Student: What is the starting design, and how does it sit on its target?

Tutor: It is a 68-residue helical minibinder against a DUF302 domain-containing protein from Acidilobus. Every structure and outcome here is computed, with binding judged from a modelled interface rather than measured.

The target sequence is MKKIAAEAREVVKEIRDLGYRCSEPEDVGDCLESYVELDDNVVRLVFLQPRYTDLILVKLTDEVSGCEEAIYSPRGLYVLANNPREAADAIISKAKMLIAKPRSGPS

The starting binder is MSREERLARRGARYLRRRIRRGELSPEVERKARLALRALRAARNDPGARRMGVRVVLKAARRAREELR

Predicted starting complex, target first:
């Protein structure tokens, strides 16, 4: 957990450099979490430790759940990136997709 | 403490009460829980403080609008 904390802080720094409000990563047990604001919405960032790679893995979600529940939930989007800047760019892009989805939609 | 922050604290108490009593629709409750978590995360983070305040106030407004 602690070795991904430095990466998560760098990712948040890059998100802030892109012009978005984003909270510092917080250790919540088996993962780190942060919140980013886009267009008057907030998206939860769950930083995870991948087992078989040194890539940066982040789950973007619109719900509050435990670390395990977030991993297995069908809600949200994943980012897998080589470095913090790449992660931040992907996070913002996918977060915009996540908040743009119609709720209760066409039904 | 600013006026907005006081309002956000009141909004947070309101949201926690409505959630505890099961008075919100699933979607409104989901957004309320997300906002409350964001506010907590922002309390220790000057760079995110305004975000937490804004999202809680928005969630509280949405919850009040759903009330019959």
């Amino acid at each position: 957990m602690k070795k991904i904390a430095a990466e998560a802080r760098e990712v948040v720094k890059e998100i802030r450099d892109l012009g978005y409000r984003c909270s510092e990563p917080e250790d919540v047990g088996d993962c780190l979490e942060s919140y980013v604001e886009l267009d008057d919405n907030v998206v939860r960032l769950v930083f995870l430790q991948p087992r078989y790679t040194d890539l940066i893995l982040v789950k973007l979600t619109d719900e509050v759940s435990g670390c395990e529940e977030a991993i297995y939930s069908p809600r949200g989007l994943y980012v897998l990136a080589n470095n913090p800047r790449e992660a931040a760019d992907a996070i913002i892009s996918k977060a915009k997709m996540l908040i743009a989805k119609p709720r209760s939609g066409p039904s | 403490m600013s006026r907005e922050e006081r309002l956000a604290r009141r909004g947070a108490r309101y949201l926690r009460r409505r959630i505890r009593r099961g008075e919100l629709s699933p979607e409104v409750e989901r957004k309320a829980r997300l906002a409350l978590r964001a506010l907590r995360a922002a309390r220790n983070d000057p760079g995110a403080r305004r975000m937490g305040v804004r999202v809680v106030l928005k969630a509280a407004r949405r919850a009040r609008e759903e009330l019959r």

The binder's second helix lies across the target's strand residues Glu33, Tyr35 and Val42 and its loop from Asp62 to Val64. The binder's next loop and third helix face the target's Arg16, the stretch from Arg21 to Glu24, and Glu37 and Asp40.

Student: What does Asp45→Glu do? This binder loop residue forms a salt bridge with the target's Arg16 and a hydrogen bond to the backbone of its Glu24, whose like charge is close by.

Tutor: Predicted binding is improved, and the mutant becomes the incumbent. Glu45 stays against Glu24 but loses the bridge and hydrogen bond, while the binder's Met51 picks up the target's Cys22 and Ser23. The longer side chain may let the loop settle differently, though its own contacts don't explain the gain.

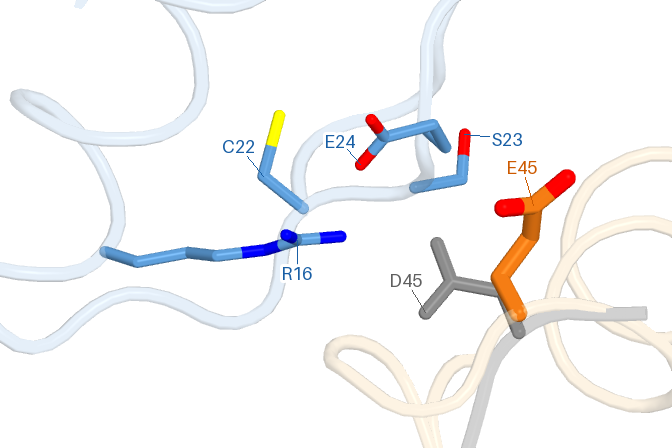
Asp45→Glu beside the target's Arg16, Cys22, Ser23 and Glu24, with the old side chain gray, the new one orange and target residues blue. These views use one predicted model apiece and draw its polar contacts as dashes; the discussion ignores those that don't recur across predictions.

Student: In the second helix, Arg37 pairs with the target's Glu33 and rests on its Tyr35 and Val64, near its Arg44. What about Arg37→Phe?

Tutor: The mutant ranks far lower, and no reliable binding arrangement emerges. Arginine offers both a long stem for packing and a charged tip for Glu33. A ring cannot supply that charge, which probably matters here.

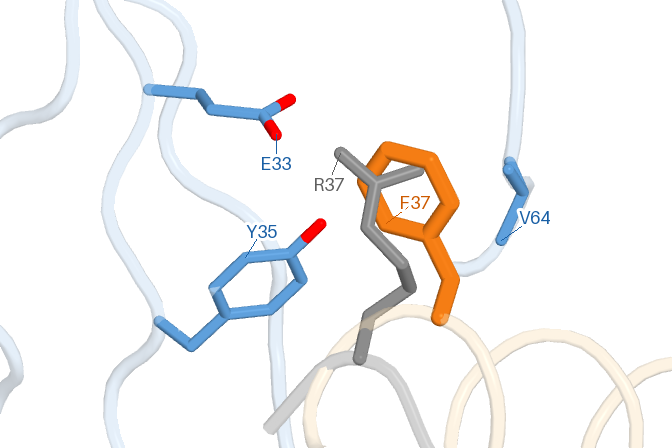
Arg37→Phe with the target's Glu33, Tyr35 and Val64.

Student: And Arg17→Glu, in the first helix, where the arginine has no consistent contact with the target?

Tutor: Predicted affinity falls. The glutamate makes no lasting contact either, although the binder's Met51 leaves the target's Cys22 and Ser23. Any effect of the charge reversal seems indirect.

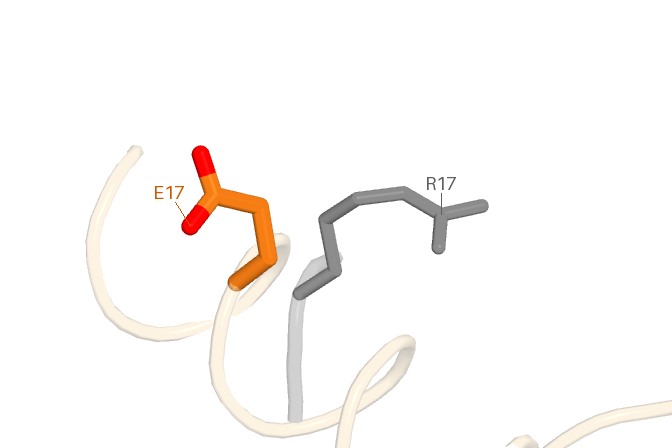
Arg17→Glu, with no target residue near enough to draw.

Student: Suppose Leu34→Met comes with Met51→Leu. Leu34 sits against the target's Tyr35, Val42 and Asp62, and Met51, in the third helix, covers its Arg21 to Ser23, Tyr35 and Glu37.

Tutor: That is a predicted loss. Met34 reaches further, adding the target's Val43, Arg44, Glu63 and Val64, while Leu51 gives up Cys22. Either replacement could be responsible, but touching more residues evidently need not mean fitting better.

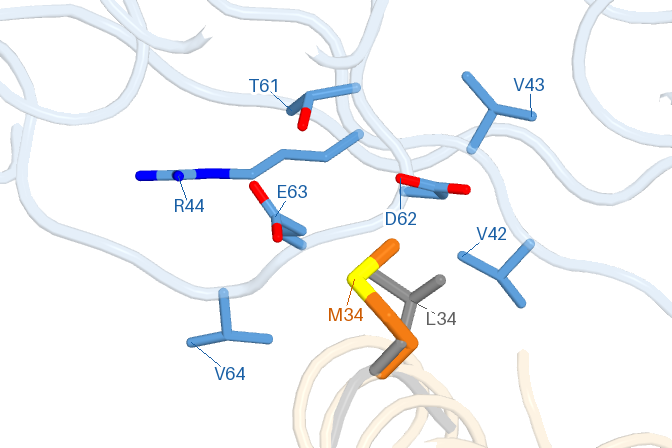
Leu34→Met among the target's Val42 to Arg44 and Thr61 to Val64.

Student: Ala35, in the binder's second helix, only grazes the target's Val42. How does Ala35→Asn fare?

Tutor: Predicted binding is sharply reduced. Asn35 also just brushes Val42, so the contacts say little. Asparagine favors helices less than alanine does, and its polar amide may sit badly beside a hydrophobic residue.

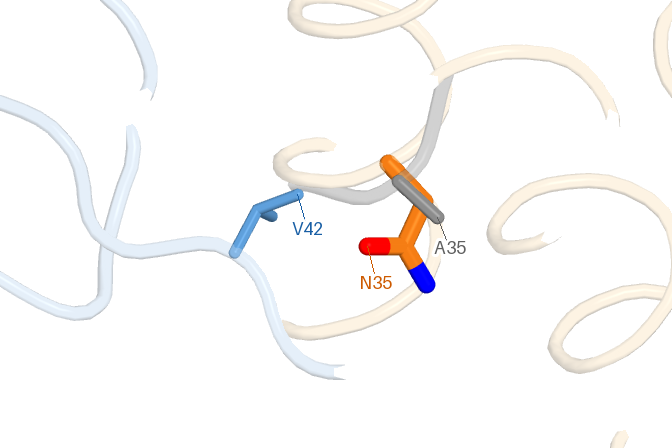
Ala35→Asn near the target's Val42.

Student: Early in that helix, Glu27 lies against the target's Arg103. What happens with Glu27→Arg?

Tutor: Predicted affinity falls steeply. Arg27 finds no stable partner, and the binder's Arg30 loses its hydrogen bond to the backbone of the target's Asp62. Another positive charge near the target's Arg103 and Arg75 plausibly disturbs this end of the interface.

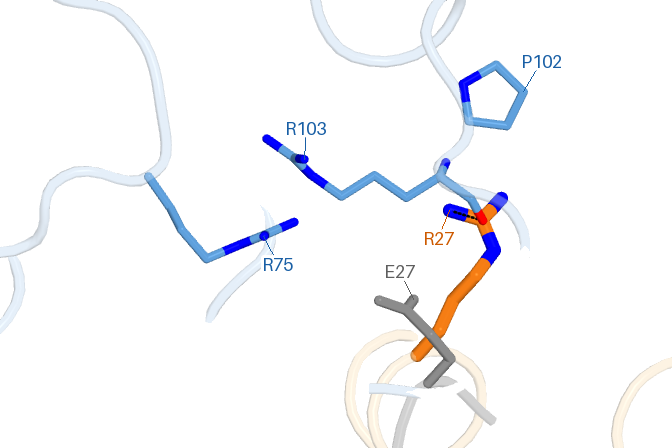
Glu27→Arg with the target's Arg75, Pro102 and Arg103.

Student: What if Glu27→Arg, at that Arg103 contact, is combined with Met51→Phe, where methionine spans the target's Arg21 to Ser23, Tyr35 and Glu37?

Tutor: This mutant also ranks far below the incumbent. The binder shifts, Arg27 again lacks a partner, and Arg30 comes away from the target's Asp62 and Glu63. Phe51 keeps the methionine's neighbors and adds the target's Val36. Since Glu27→Arg alone gives a large predicted loss, we learn little about the phenylalanine.

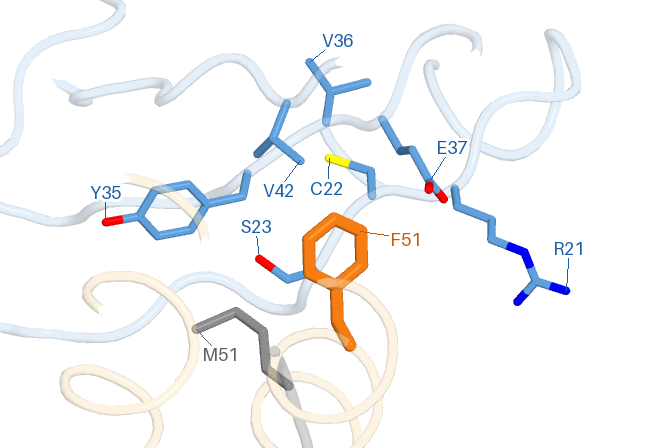
Met51→Phe with the target's Arg21 to Ser23, Tyr35 to Glu37 and Val42, the old binder laid onto the new pose.

Student: How about Leu34→Lys with Arg37→His? Both original residues touch the target's Tyr35, with Leu34 also on Val42 and Asp62, and Arg37 on Val64 and bridging to Glu33.

Tutor: There is a large predicted loss, and the binder's placement becomes uncertain. Lysine brings charge to a largely hydrophobic patch, while histidine is shorter than arginine and mostly neutral. Both may hurt, but their effects cannot be separated.

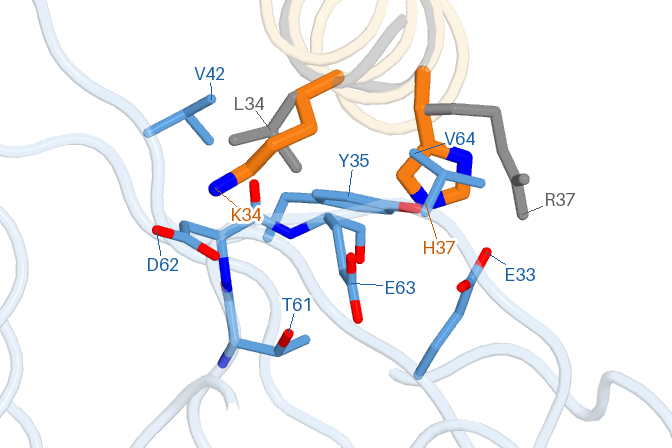
Leu34→Lys and Arg37→His laid onto the earlier design's pose, with the target's Glu33, Tyr35, Val42 and Thr61 to Val64.

Student: Gly47, in the binder's loop, has only a glancing contact with the target's Arg16. What does Gly47→Ser give?

Tutor: It ranks lower. Ser47 merely skims the target's Arg16 and Arg21, and the backbone of the binder's Gly52 loses a hydrogen bond to the target's Glu37. Glycine may allow a loop shape that serine finds less comfortable.

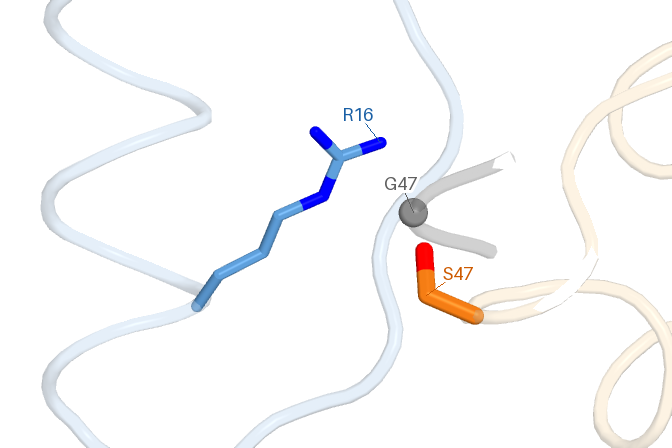
Gly47→Ser near the target's Arg16.

Student: Val55, in the third helix, presses against the target's Glu37, Asp40 and Asn41. What about Val55→Ala?

Tutor: Predicted affinity rises, so this is the new incumbent, carrying Glu45 too. Ala55 hardly reaches the target beyond a light touch on Val42, while the binder's Leu34 gains the target's Val64. Removing a branched hydrophobic group from polar neighbors may ease the fit, and alanine also suits a helix better.

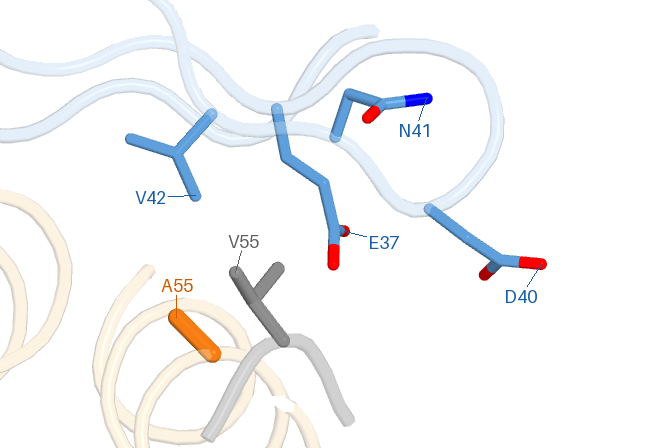
Val55→Ala with the target's Glu37, Asp40, Asn41 and Val42.

Student: Further along that helix, Arg62 has no regular target partner. Does Arg62→His matter?

Tutor: Predicted binding is essentially unchanged, and the incumbent stays. His62 also makes no persistent contact, consistent with a position outside the interface.

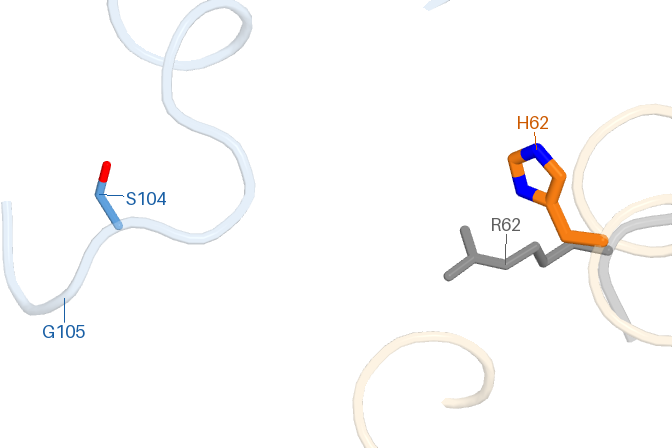
Arg62→His with the target's Ser104 and Gly105.

Student: Ala38, in the second helix, rests on the target's Tyr35. What comes of Ala38→Val?

Tutor: A large predicted loss. Val38 still meets Tyr35, but the binder's Ala41 no longer does. The extra bulk probably props the helix away from the ring.

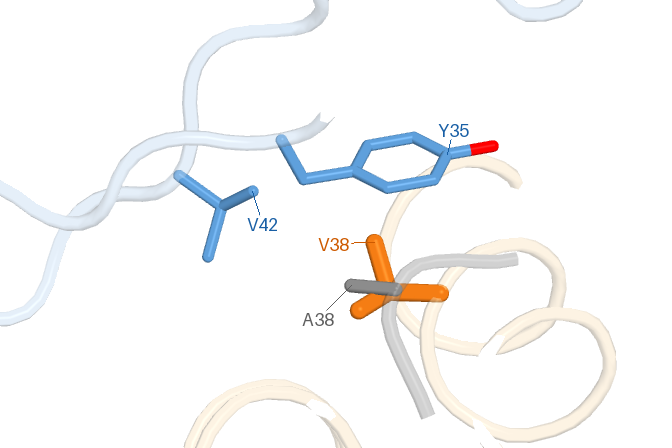
Ala38→Val with the target's Tyr35 and Val42.

Student: Ala41 rests on the same tyrosine, one turn along. What about Ala41→Val?

Tutor: The mutant ranks about level with the incumbent and is not kept. Val41 retains the Tyr35 contact. There appears to be more room here than at binder position 38, though filling it brings no predicted benefit.

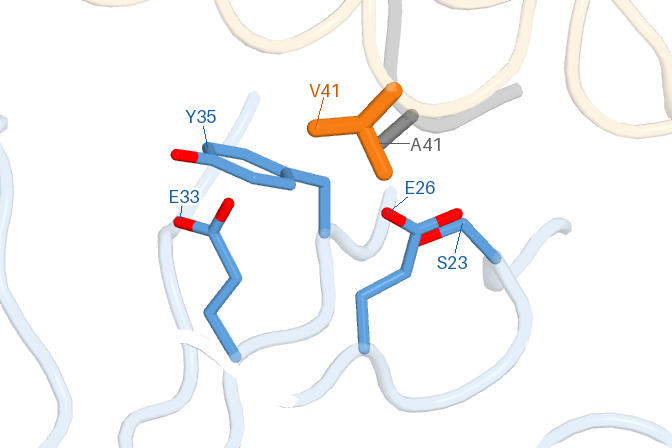
Ala41→Val with the target's Ser23, Glu26, Glu33 and Tyr35.

Student: Consider Arg20→Glu with Ala48→Val. Arg20, in the first helix, has no sustained target contact, and Ala48, starting the third, lightly brushes the target's Cys22 and Ser23.

Tutor: Predicted binding is improved, and both replacements join the incumbent. Val48 now sits firmly against Cys22 and Ser23, while Glu20 stays out of contact and the binder's Glu45 loosens from the target's Ser23 and Glu24. Filling a small gap with valine is a plausible cause, but neither replacement is tested alone, so the credit is unsettled.

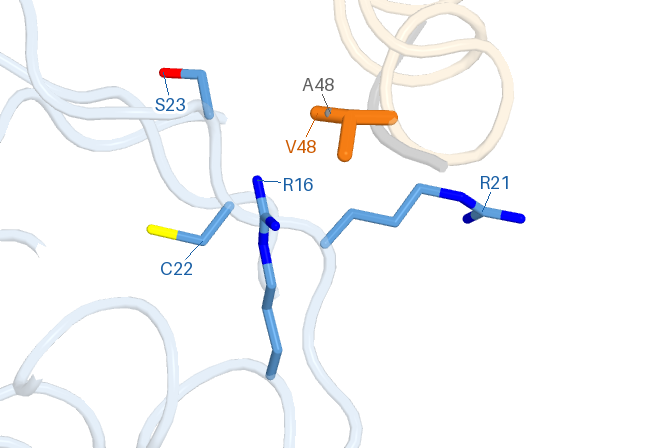
Ala48→Val with the target's Arg16, Arg21, Cys22 and Ser23.

Student: Leu34 now nestles among the target's Tyr35, Val42, Asp62 and Val64. How does Leu34→Phe do?

Tutor: Predicted affinity drops a long way. The ring extends to the target's Val43, Arg44 and Glu63, and the binder's Arg30 stops packing against Asp62. Methionine spread similarly in its paired mutant, which suggests that leucine's compact shape fits this spot and longer groups crowd it.

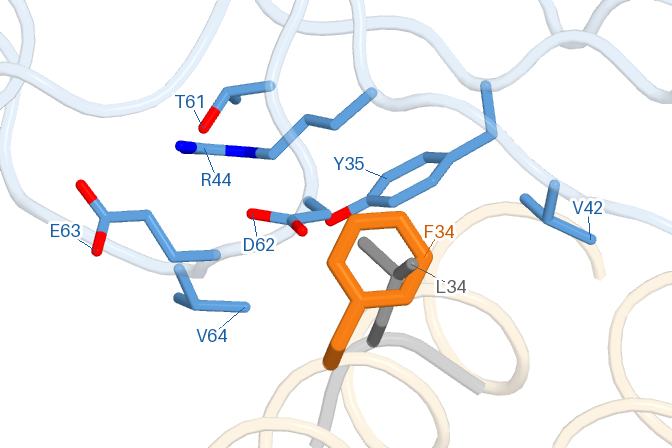
Leu34→Phe among the target's Tyr35, Val42, Arg44 and Thr61 to Val64.

Student: And Arg37→Thr with Met51→Phe? Arg37 still holds the target's Glu33, Tyr35 and Val64, and Met51 lies over its Arg21 and Tyr35 to Glu37.

Tutor: Predicted binding is greatly reduced, with no dependable docked structure. Threonine cannot form the Glu33 salt bridge, and every mutant lacking Arg37 has an uncertain pose. That points toward position 37, although Phe51 may contribute.

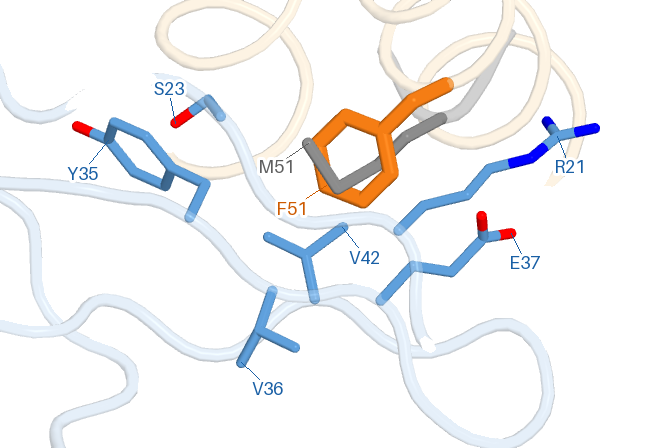
Met51→Phe with the target's Arg21, Ser23, Tyr35 to Glu37 and Val42.

Student: Which design comes out best overall?

Tutor: The one carrying Arg20→Glu, Asp45→Glu, Ala48→Val and Val55→Ala. It ranks far higher than the start, with a confidently predicted interface in which Glu45 does bridge to the target's Arg16.

Its sequence is MSREERLARRGARYLRRRIERGELSPEVERKARLALRALRAARNEPGVRRMGVRAVLKAARRAREELR

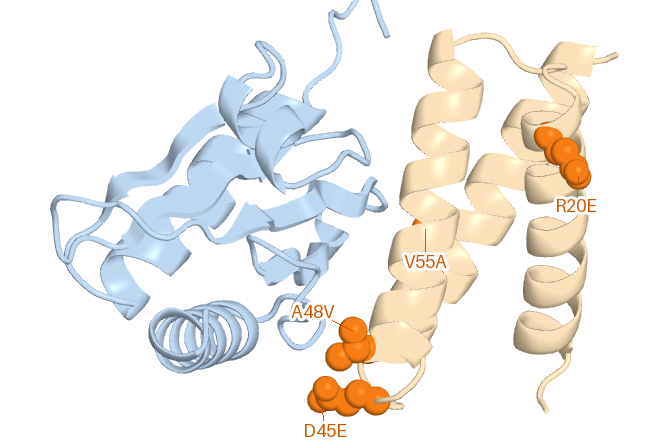
The whole final complex, with the target pale blue, the binder pale orange and side chains that differ from the start as orange spheres.

Student: So what does this target want from a binder?

Tutor: The predictions favor a close fit around the target's Tyr35 and Val42, with charged partners at the edges. On the binder, that means leucine at 34, alanine at 35 and 38, alanine or valine at 41, and arginine at 37 to reach the target's Glu33. Met51 lies across the same strand, though its replacements are never tested alone.

At the edges, the binder's Arg30 pairs with the target's Asp62, Arg54 with its Glu37 and Asp40, and Lys58 with the Asp40 backbone, all untested by replacement. The predictions also favor glutamate at binder positions 27 and 45, glycine at 47, alanine at 55, and Val48 together with Glu20.

They disfavor losing the binder's Arg37, adding bulk at 34 or 38, placing asparagine at 35, and reversing the charge at 27 or even at the non-contacting 17.